Interviewer: The surface this nanobody covers is a patch where helices, strands and loops meet, on a bacterial phosphoribosylpyrophosphate synthetase, or perhaps one domain of it. Numbering simply runs along each chain.
Target sequence: MSKYNYDTLSEALEDLKERGYTADFGLRPYCLECLRLQLELGAGEFEVDEVHQFKDARRPAQVSSAVYAISSNKGIKGVLVDTRGVCADSVIPEMALKLGKSHLH
Starting binder sequence: QVQLQESGGGLVEAGGSLRLSCLGSGLPFGLLTMGWFRQAPGKEREFVASIRLLGDSTNYADSVKGRFTISRDNAKNTVYLQMSSLKPEDTAVYYCAGEDFSQPPVWGQGTQVTVSS

Structure prediction before any mutation:
């Protein structure tokens, strides 16, 4: 039986989309935001279902990329794509805890 | 700082076509998606189309599927919206937007598209 293992970020995004994670979220200090759906999710309004991390081996010491699979209490599922590595200081503590507890950093 | 500049709007007859362009300028930074929204008089701004910059994944509003195509040209830092089979209900100000991982979204100033019957 396969696990959710992906070789690339693109592979993860494609499979997550097929599994219903169709929204694209951005990270804001107080929430996740999906511009397409005009939706904001505070820290108490979503869960991190999966975290997938990727490194670019061709660029040593590069910031890892991560994909968070997000489910919400509103029935919306989506992804948060972290291409730069984010410091916990860029969000309020509740958001950092929600995302940091799901990281494999 | 990233800035977005739209062009290509104008007046067109129903059934016609337009191509909108959105040029990104400024220092590169982690935009994840770019896309188009529109706002008609008396209505809320609504989603039109988007393209994920890590890959070729696109999304379209149901009202424009099959008529509009979003594409990009990485060499020119430009995203396009090809609009075909235009209808009067497509009349709106069209805004380009870019979503960063952790910074506020970047918006252009908008370009007017008017479709006459």
């Amino acid at each position: 039986m396969s696990k959710y293992n992906y070789d690339t970020l693109s592979e993860a995004l494609e499979d997550l989309k097929e599994r219903g994670y169709t929204a694209d979220f951005g990270l804001r200090p107080y929430c996740l935001e999906c511009l397409r759906l005009q939706l904001e999710l505070g820290a108490g309004e979503f869960e991190v279902d999966e975290v997938h991390q990727f490194k670019d081996a061709r660029r040593p010491a590069q910031v890892s990329s991560a994909v968070y699979a997000i489910s919400s209490n509103k029935g919306i599922k989506g992804v948060l794509v972290d291409t730069r590595g984010v410091c916990a200081d860029s969000v309020i503590p509740e958001m950092a805890l929600k995302l940091g507890k799901s990281h494999l950093h | 700082q990233v800035q977005l500049q739209e062009s290509g709007g104008g007046l067109v007859e129903a059934g016609g076509s337009l191509r909108l362009s959105c040029l990104g300028s400024g220092l590169p930074f982690g935009l994840l998606t770019m896309g188009w929204f529109r706002q008609a008089p008396g209505k809320e701004r609504e989603f039109v189309a988007s393209i994920r910059l890590l890959g070729d994944s696109t999304n379209y509003a149901d009202s424009v599927k099959g008529r509009f195509t979003i594409s990009r040209d990485n060499a020119k830092n430009t995203v396009y919206l090809q609009m075909s089979s235009l209808k009067p209900e497509d009349t709106a100000v069209y805004y380009c937007a870019g979503e960063d991982f952790s910074q506020p979204p970047v918006w252009g100033q908008g370009t007017q598209v008017t479709v006459s019957s």
What does that surface offer?

Designer: A greasy strip, with L27, L80 and V81 at its center and L35 to one side. Charges surround it: R28 and R84 are positive, D24 and E33 negative. A helix with L9, L13 and K17 forms another edge. The starting binder lays F101 on the strip and sets E99, D100 and R52 against R28, R84 and D24. All of this, structures and binding effects alike, is computed; nothing here is a laboratory measurement.

Interviewer: The first round is E99→T. What does E99 touch, and briefly, what happens to binding?

Designer: E99, in CDR3, pairs its charge with the target's R28, hydrogen-bonds to the backbone of G26 and rests against L35. The substitution impairs predicted binding, by a large margin, so the starting design remains the current lead. The model finds no trustworthy placement for T99. Probably the loss of charge matters: threonine cannot form a salt bridge with R28.

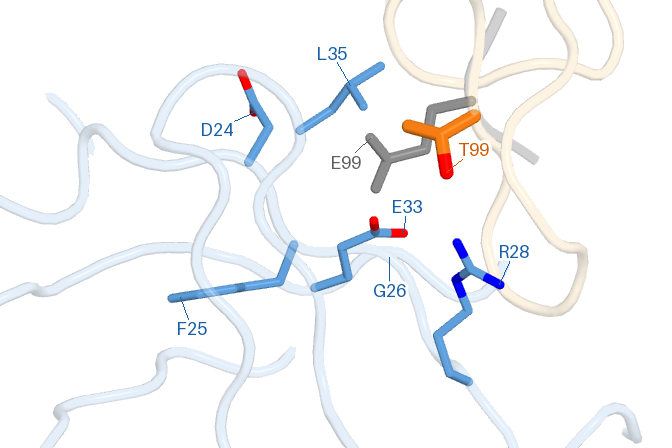
E99→T in close-up, old side chain gray, new one orange and target residues blue, including G26, R28 and L35. Only one of the repeated predictions is pictured each time, with dashes for its possible hydrogen bonds; the discussion ignores those that don't recur across predictions.

Interviewer: Next is S102→N, also in CDR3. Is this variant a poorer binder than the current lead?

Designer: S102 makes only slight contact with the target's L27. No, the variant is predicted to be a better binder, and it becomes the current lead. N102 now hydrogen-bonds to R84. Asparagine's longer polar side chain likely suits this charged neighbor better than serine's short one.

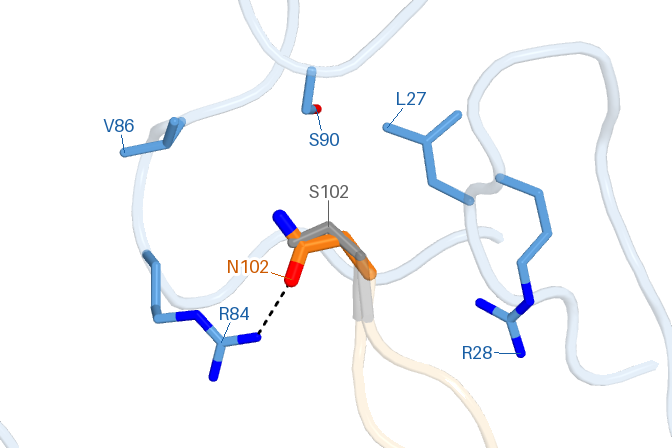
S102→N in close-up, with target residues L27, R28, R84, V86 and S90.

Interviewer: Now F101→W. Is the result a weaker or stronger partner for the target?

Designer: F101 sits on L27, L80, V81, D82 and V86, and its backbone pairs with that of L27. The variant is weaker, by prediction, and the lead stays put. Yet W101 keeps every one of those contacts, and E99 regains its salt bridge with R28, though it also lies near the like-charged E33. The contacts don't settle the matter; tryptophan's extra bulk may fit less comfortably.

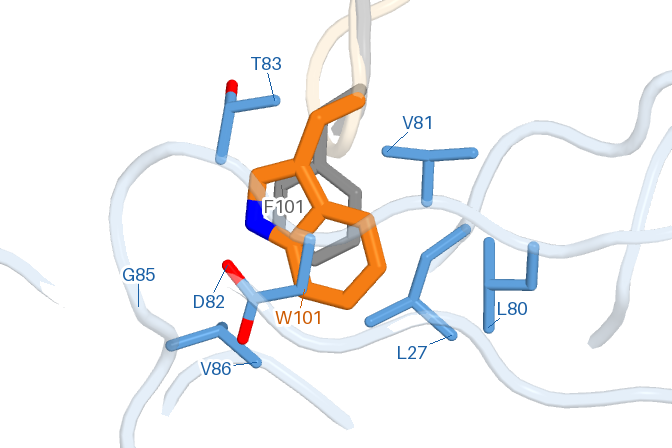
F101→W in close-up, over target residues L27, L80, V81, D82 and V86.

Interviewer: The following round is L32→Y, in CDR1. Does the binder hold the target more firmly with it?

Designer: L32 rests on the target's V81. No, it holds far less firmly in the prediction, and the current lead is unchanged. Y32 finds no lasting contact, even though L31 now meets T83 and R52 hydrogen-bonds to the backbone of Y21 and T22. On its own, the more polar tyrosine seems not to replace leucine's greasy contact.

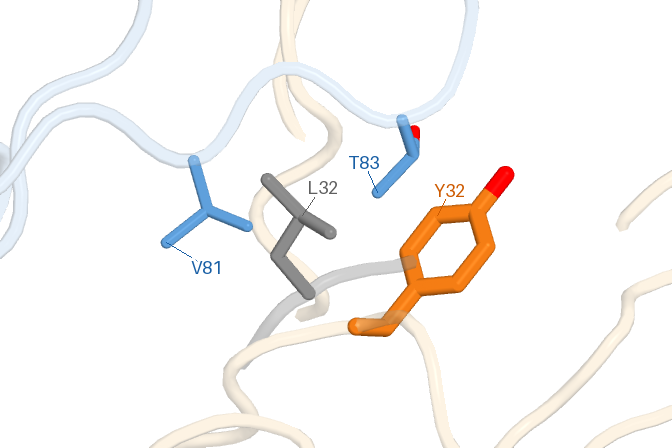
L32→Y in close-up, with target residues V81 and T83.

Interviewer: Three together: R52→Y + L54→F + F101→W. Briefly, what do they do to binding?

Designer: In CDR2, R52 forms a salt bridge with D24 and touches L13, while L54 touches L9. F101 covers the greasy strip. The trio greatly impairs predicted binding, and the lead stands. No reliable pose emerges, so blame can't be divided. Losing R52's positive charge opposite D24 is one plausible contributor.

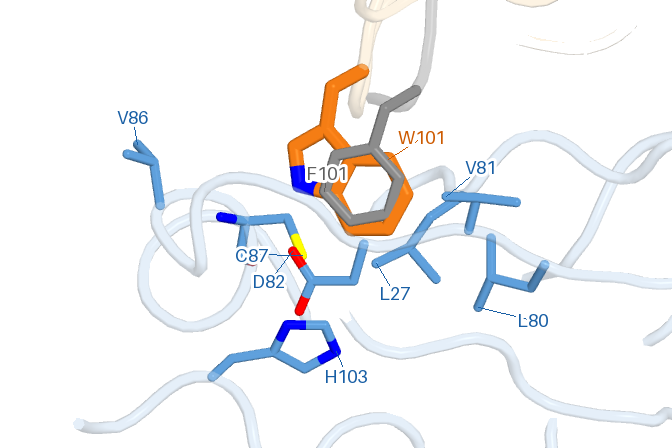
F101→W from the triple substitution in close-up, with target residues L27, L80, V81, D82 and V86.

Interviewer: Another trio: F29→D + T33→L + R52→N. Is this variant a poorer binder than the current lead?

Designer: F29 only grazes T83, T33 rests on D24, and R52 holds D24 by charge. Yes, it is predicted to be much poorer, and the lead doesn't change. The model cannot place the new side chains with confidence. The set removes a positive charge and adds a negative one, which may suit the D24 side of the site badly, but no single substitution can be singled out.

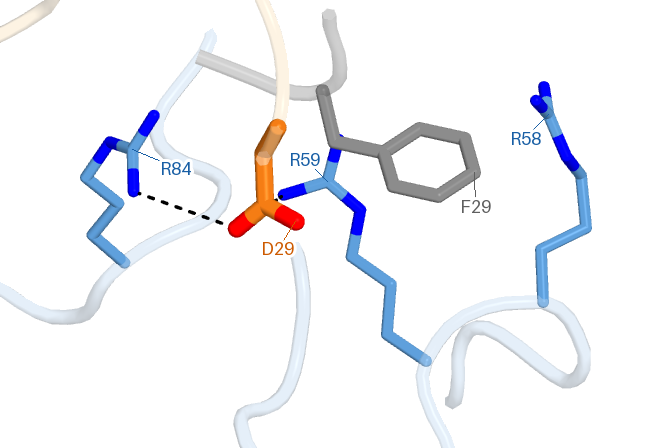
F29→D from the triple substitution in close-up, with target residues R58, R59 and R84.

Interviewer: Back to CDR3, with N102→F. Is it a weaker or stronger partner?

Designer: N102 is the residue hydrogen-bonded to R84. The variant is far weaker, according to the prediction, so N102 stays in the lead. F102 has no dependable pose. A likely reason is that phenylalanine's side chain cannot hydrogen-bond as asparagine's does.

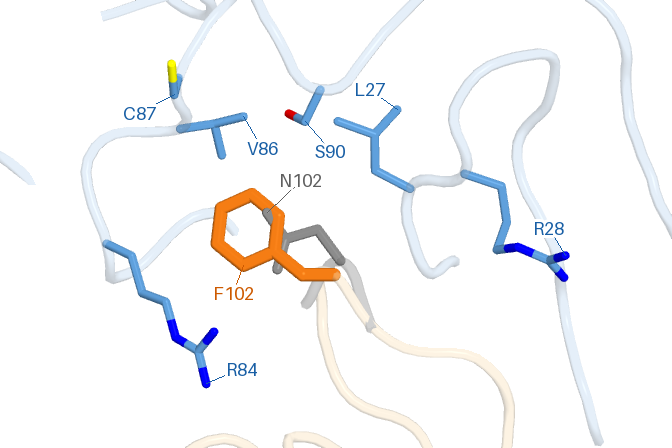
N102→F in close-up, with target residues L27, R28, R84, V86, C87 and S90.

Interviewer: L32→Y returns, now with company: L32→Y + L54→I + G55→T. Does the binder grip more firmly?

Designer: L32 rests on V81, L54 on L9, and G55 scarcely reaches S10. Yes, more firmly, the model predicts, and all three substitutions carry forward into the new lead. Y32 touches V81 and hydrogen-bonds to the backbone of F25. I54 covers L9, S10 and L13; T55 meets S10, L13 and E14. E99 regains R28, while N102 lets go of R84. The added CDR2 contact with the helix may help Y32 settle, but the credit belongs to the set.

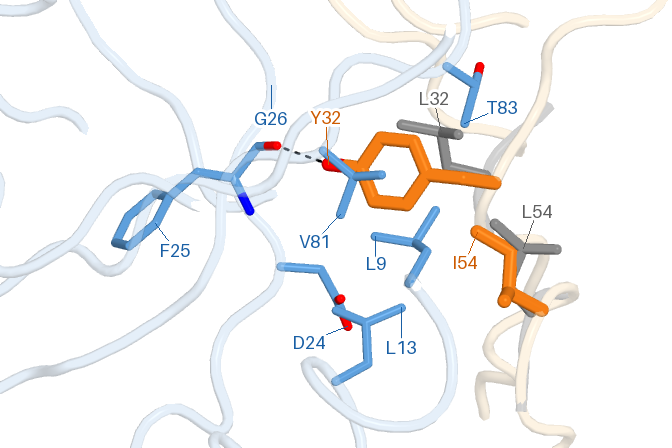
L32→Y and L54→I in close-up, with target residues L9, L13, D24, F25 and V81 among those drawn.

Interviewer: P104→A, in CDR3. Briefly, its effect on binding?

Designer: P104 has no lasting contact with the target. The substitution improves predicted binding and joins the current lead. A104 touches nothing either. Elsewhere, T33 gains a hydrogen bond to D24 and S57 settles against K17. Those contacts don't explain how position 104 brings the gain about; alanine may simply let the loop relax differently.

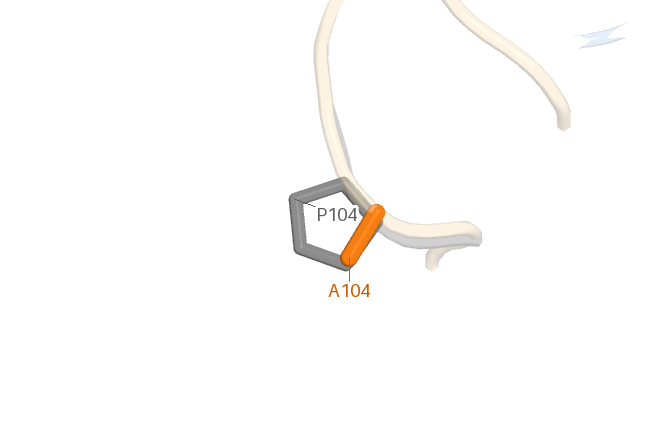
P104→A in close-up, with no target residue near enough to be drawn.

Interviewer: Then G30→E, in CDR1. Is it a poorer binder than the current lead?

Designer: G30 has no side chain to offer, but its backbone hydrogen-bonds to T83. Yes, much poorer by prediction, and G30 stays. The binder shifts on the target, E30 just grazes R58, and contacts from P28 to R84 and from Y32 to D24 and F25 disappear. A large charged side chain probably doesn't fit where glycine sits.

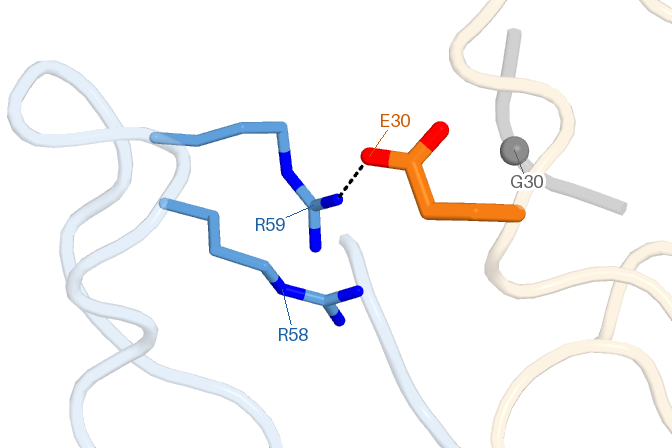
G30→E in close-up, the old binder laid onto the new pose, with target residues R58 and R59.

Interviewer: What about D100→Y? Weaker or stronger?

Designer: D100 makes a salt bridge with R84. The variant is much weaker in the prediction, and the lead is kept. Y100 still rests on R84 and hydrogen-bonds to T83, but the contacts of P28 with R84, G30 with T83 and Y32 with D24 are lost. Touching R84 appears to be a poor substitute for an opposite charge.

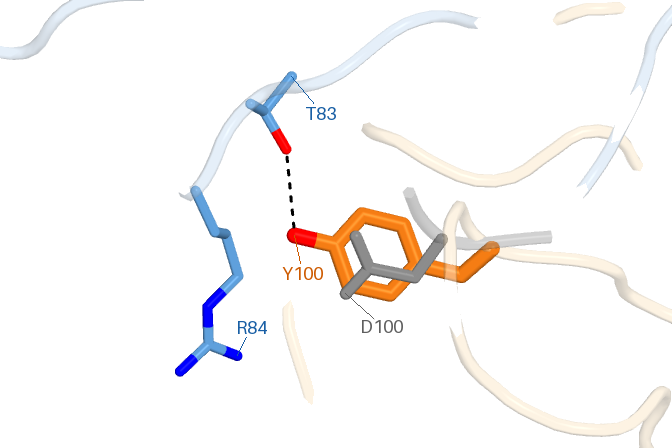
D100→Y in close-up, with target residues T83 and R84.

Interviewer: P28→S + R52→K + N59→R. Does this trio hold on more firmly?

Designer: P28 rests on R84 and N59 on R36. R52 now does more than pair with D24: it also hydrogen-bonds to the backbone of Y21, T22 and A23. No, the trio is predicted to hold far less firmly, and the lead survives. There is no confident placement to inspect. R59 could repel the target's R36, since both are positive, though the shares of the three remain unknown.

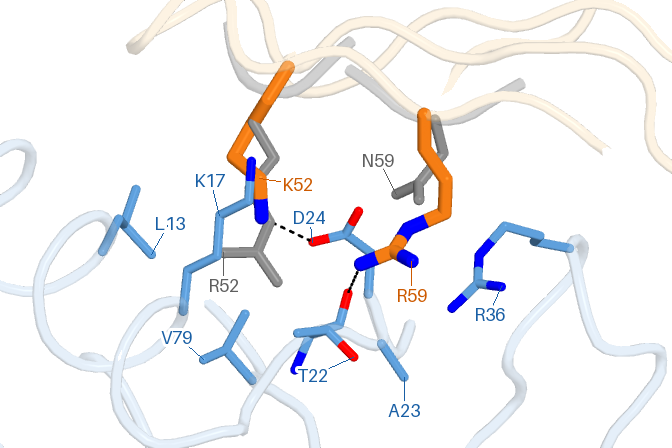
R52→K and N59→R in close-up, with target residues K17, T22, A23, D24 and R36 among those drawn.

Interviewer: R52→F alone, then. Briefly, what does it do?

Designer: R52 has the same ties to D24 and the Y21–A23 backbone. The substitution severely impairs predicted binding, so the arginine remains. F52 has no credible pose. Phenylalanine has neither the charge for D24 nor a side chain able to hydrogen-bond.

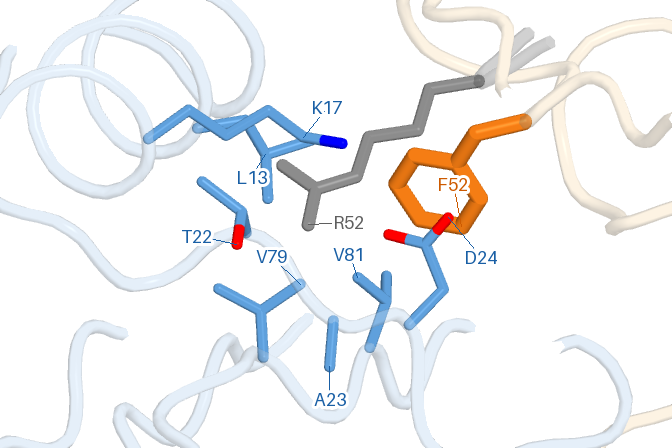
R52→F in close-up, with target residues T22, A23, D24, V79 and V81 among those drawn.

Interviewer: T33→I + R52→N + N102→F. Poorer than the current lead?

Designer: T33 touches and hydrogen-bonds to D24, R52 anchors the same residue, and N102 now rests on A88 and hydrogen-bonds to the backbone of C87. Yes, far poorer, the model expects, and the lead holds. The pose moves: I33 still touches D24, N52 hardly does, F102 touches nothing lasting, and E99 ends up near like-charged E33. Three polar or charged partners go at once, which probably hurts, in unknown proportions.

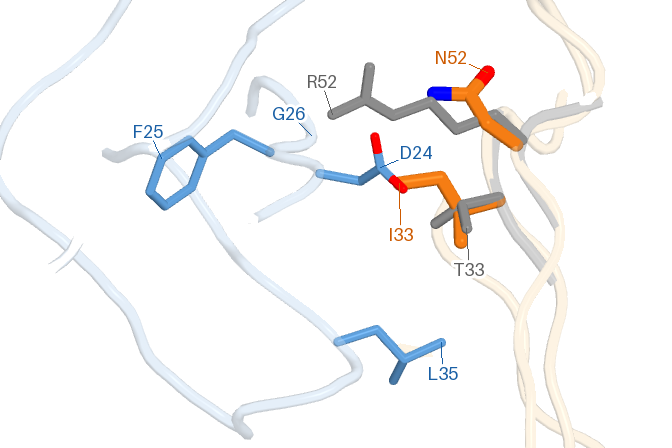
T33→I and R52→N in close-up, the old binder laid onto the new pose, with target residues D24, F25, G26 and L35.

Interviewer: Three neighbors in CDR3: E99→M + F101→N + N102→F. Weaker or stronger?

Designer: E99 pairs with R28, F101 fills the greasy strip, and N102 holds C87 and A88. The variant is far weaker by prediction, and the lead is unchanged. M99 turns to F25; N101 keeps its backbone pairing with L27 and hydrogen-bonds to the backbone of V81; F102 covers L27, D82, R84 and V86. Polar N101 likely suits the greasy strip poorly, and M99 can't pair with R28, but the trio hides their separate costs.

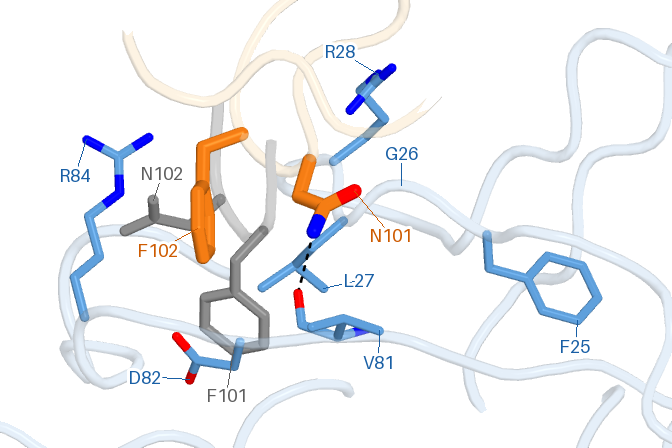
F101→N and N102→F in close-up, with target residues L27, R28, V81, D82 and R84 among those drawn.

Interviewer: R52→Y by itself. Does the binder hold more firmly?

Designer: R52 still ties D24 to the neighboring backbone. No, it holds far less firmly in the prediction, and the lead keeps R52. Y52 is hardly idle: it touches D24, F25 and V81 and hydrogen-bonds to the backbone of F25 and V81. But the pose shifts, and contacts from P28, G30 and Y32 vanish. Tyrosine's new contacts seem not to repay the lost charge opposite D24.

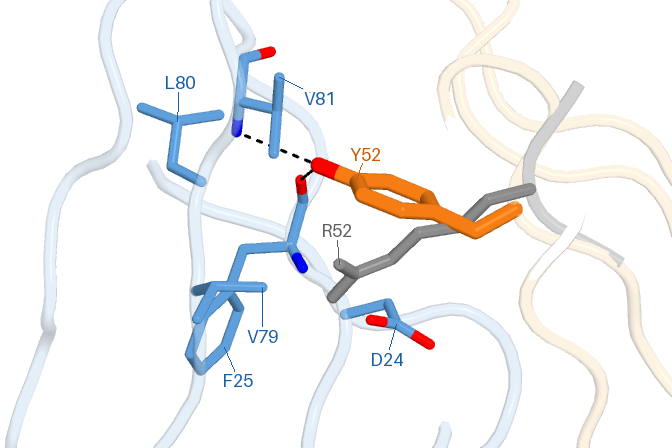
R52→Y in close-up, the old binder laid onto the new pose, with target residues D24, F25, V79, L80 and V81.

Interviewer: And P28→T + Y32→F + I54→L. Briefly?

Designer: P28 rests on R84. Y32 touches D24 and V81 and hydrogen-bonds to the backbone of F25 and V79. I54 covers L9, S10 and L13. The trio greatly impairs predicted binding, leaving the lead as it was. T28 loses its contact, F32 only skims D24 and F25, and L54 misses S10. Phenylalanine lacks tyrosine's hydroxyl, a likely part of the cost, though not an isolated one.

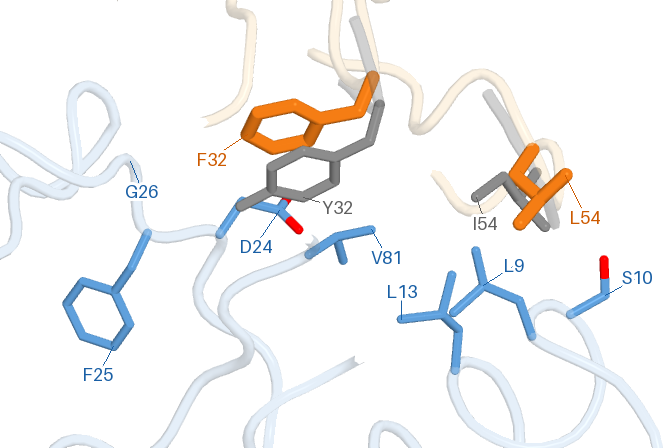
Y32→F and I54→L in close-up, with target residues L9, S10, L13, D24, F25 and V81 among those drawn.

Interviewer: Which design stands as the best overall?

Designer: The one carrying L32→Y + L54→I + G55→T + S102→N + P104→A, predicted to bind far better than the start.
Final binder sequence: QVQLQESGGGLVEAGGSLRLSCLGSGLPFGLYTMGWFRQAPGKEREFVASIRLITDSTNYADSVKGRFTISRDNAKNTVYLQMSSLKPEDTAVYYCAGEDFNQAPVWGQGTQVTVSS

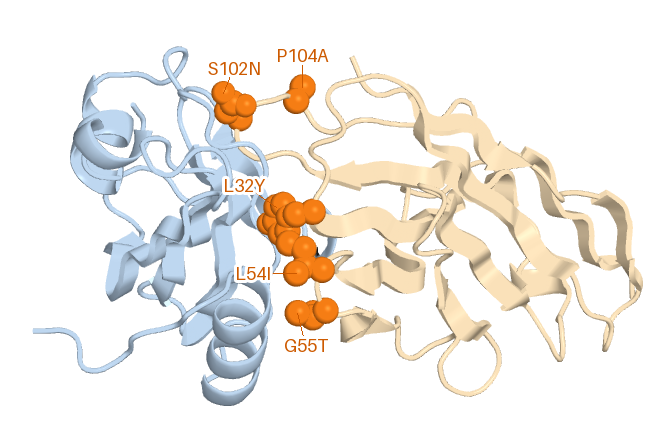
The whole final complex, target pale blue and binder pale orange, with the side chains that differ from the start as orange spheres.

Interviewer: So what does this target want from a binder?

Designer: The predictions favor matched charges first. Keep an acid at 99 for R28 and at 100 for R84, and arginine at 52 for D24 and the backbone beside it. Uncharged replacements tested alone at these positions all fare far worse, even when they make new contacts. Lysine at 52 appears only within a failed trio, so its own merit is open.

On the greasy strip, the predictions favor phenylalanine at 101: tryptophan is worse, and asparagine fails in company. Position 102 favors asparagine over serine, and phenylalanine there is best avoided. Position 30 favors glycine over a bulky, charged glutamate.

Other lessons are softer. Y32 does well alongside I54 and T55 but poorly when introduced alone, so those three are best treated as a set. P28 and T33 make useful-looking contacts, but their replacements are tried only in groups. Alanine at 104 is favored for reasons the contacts don't reveal.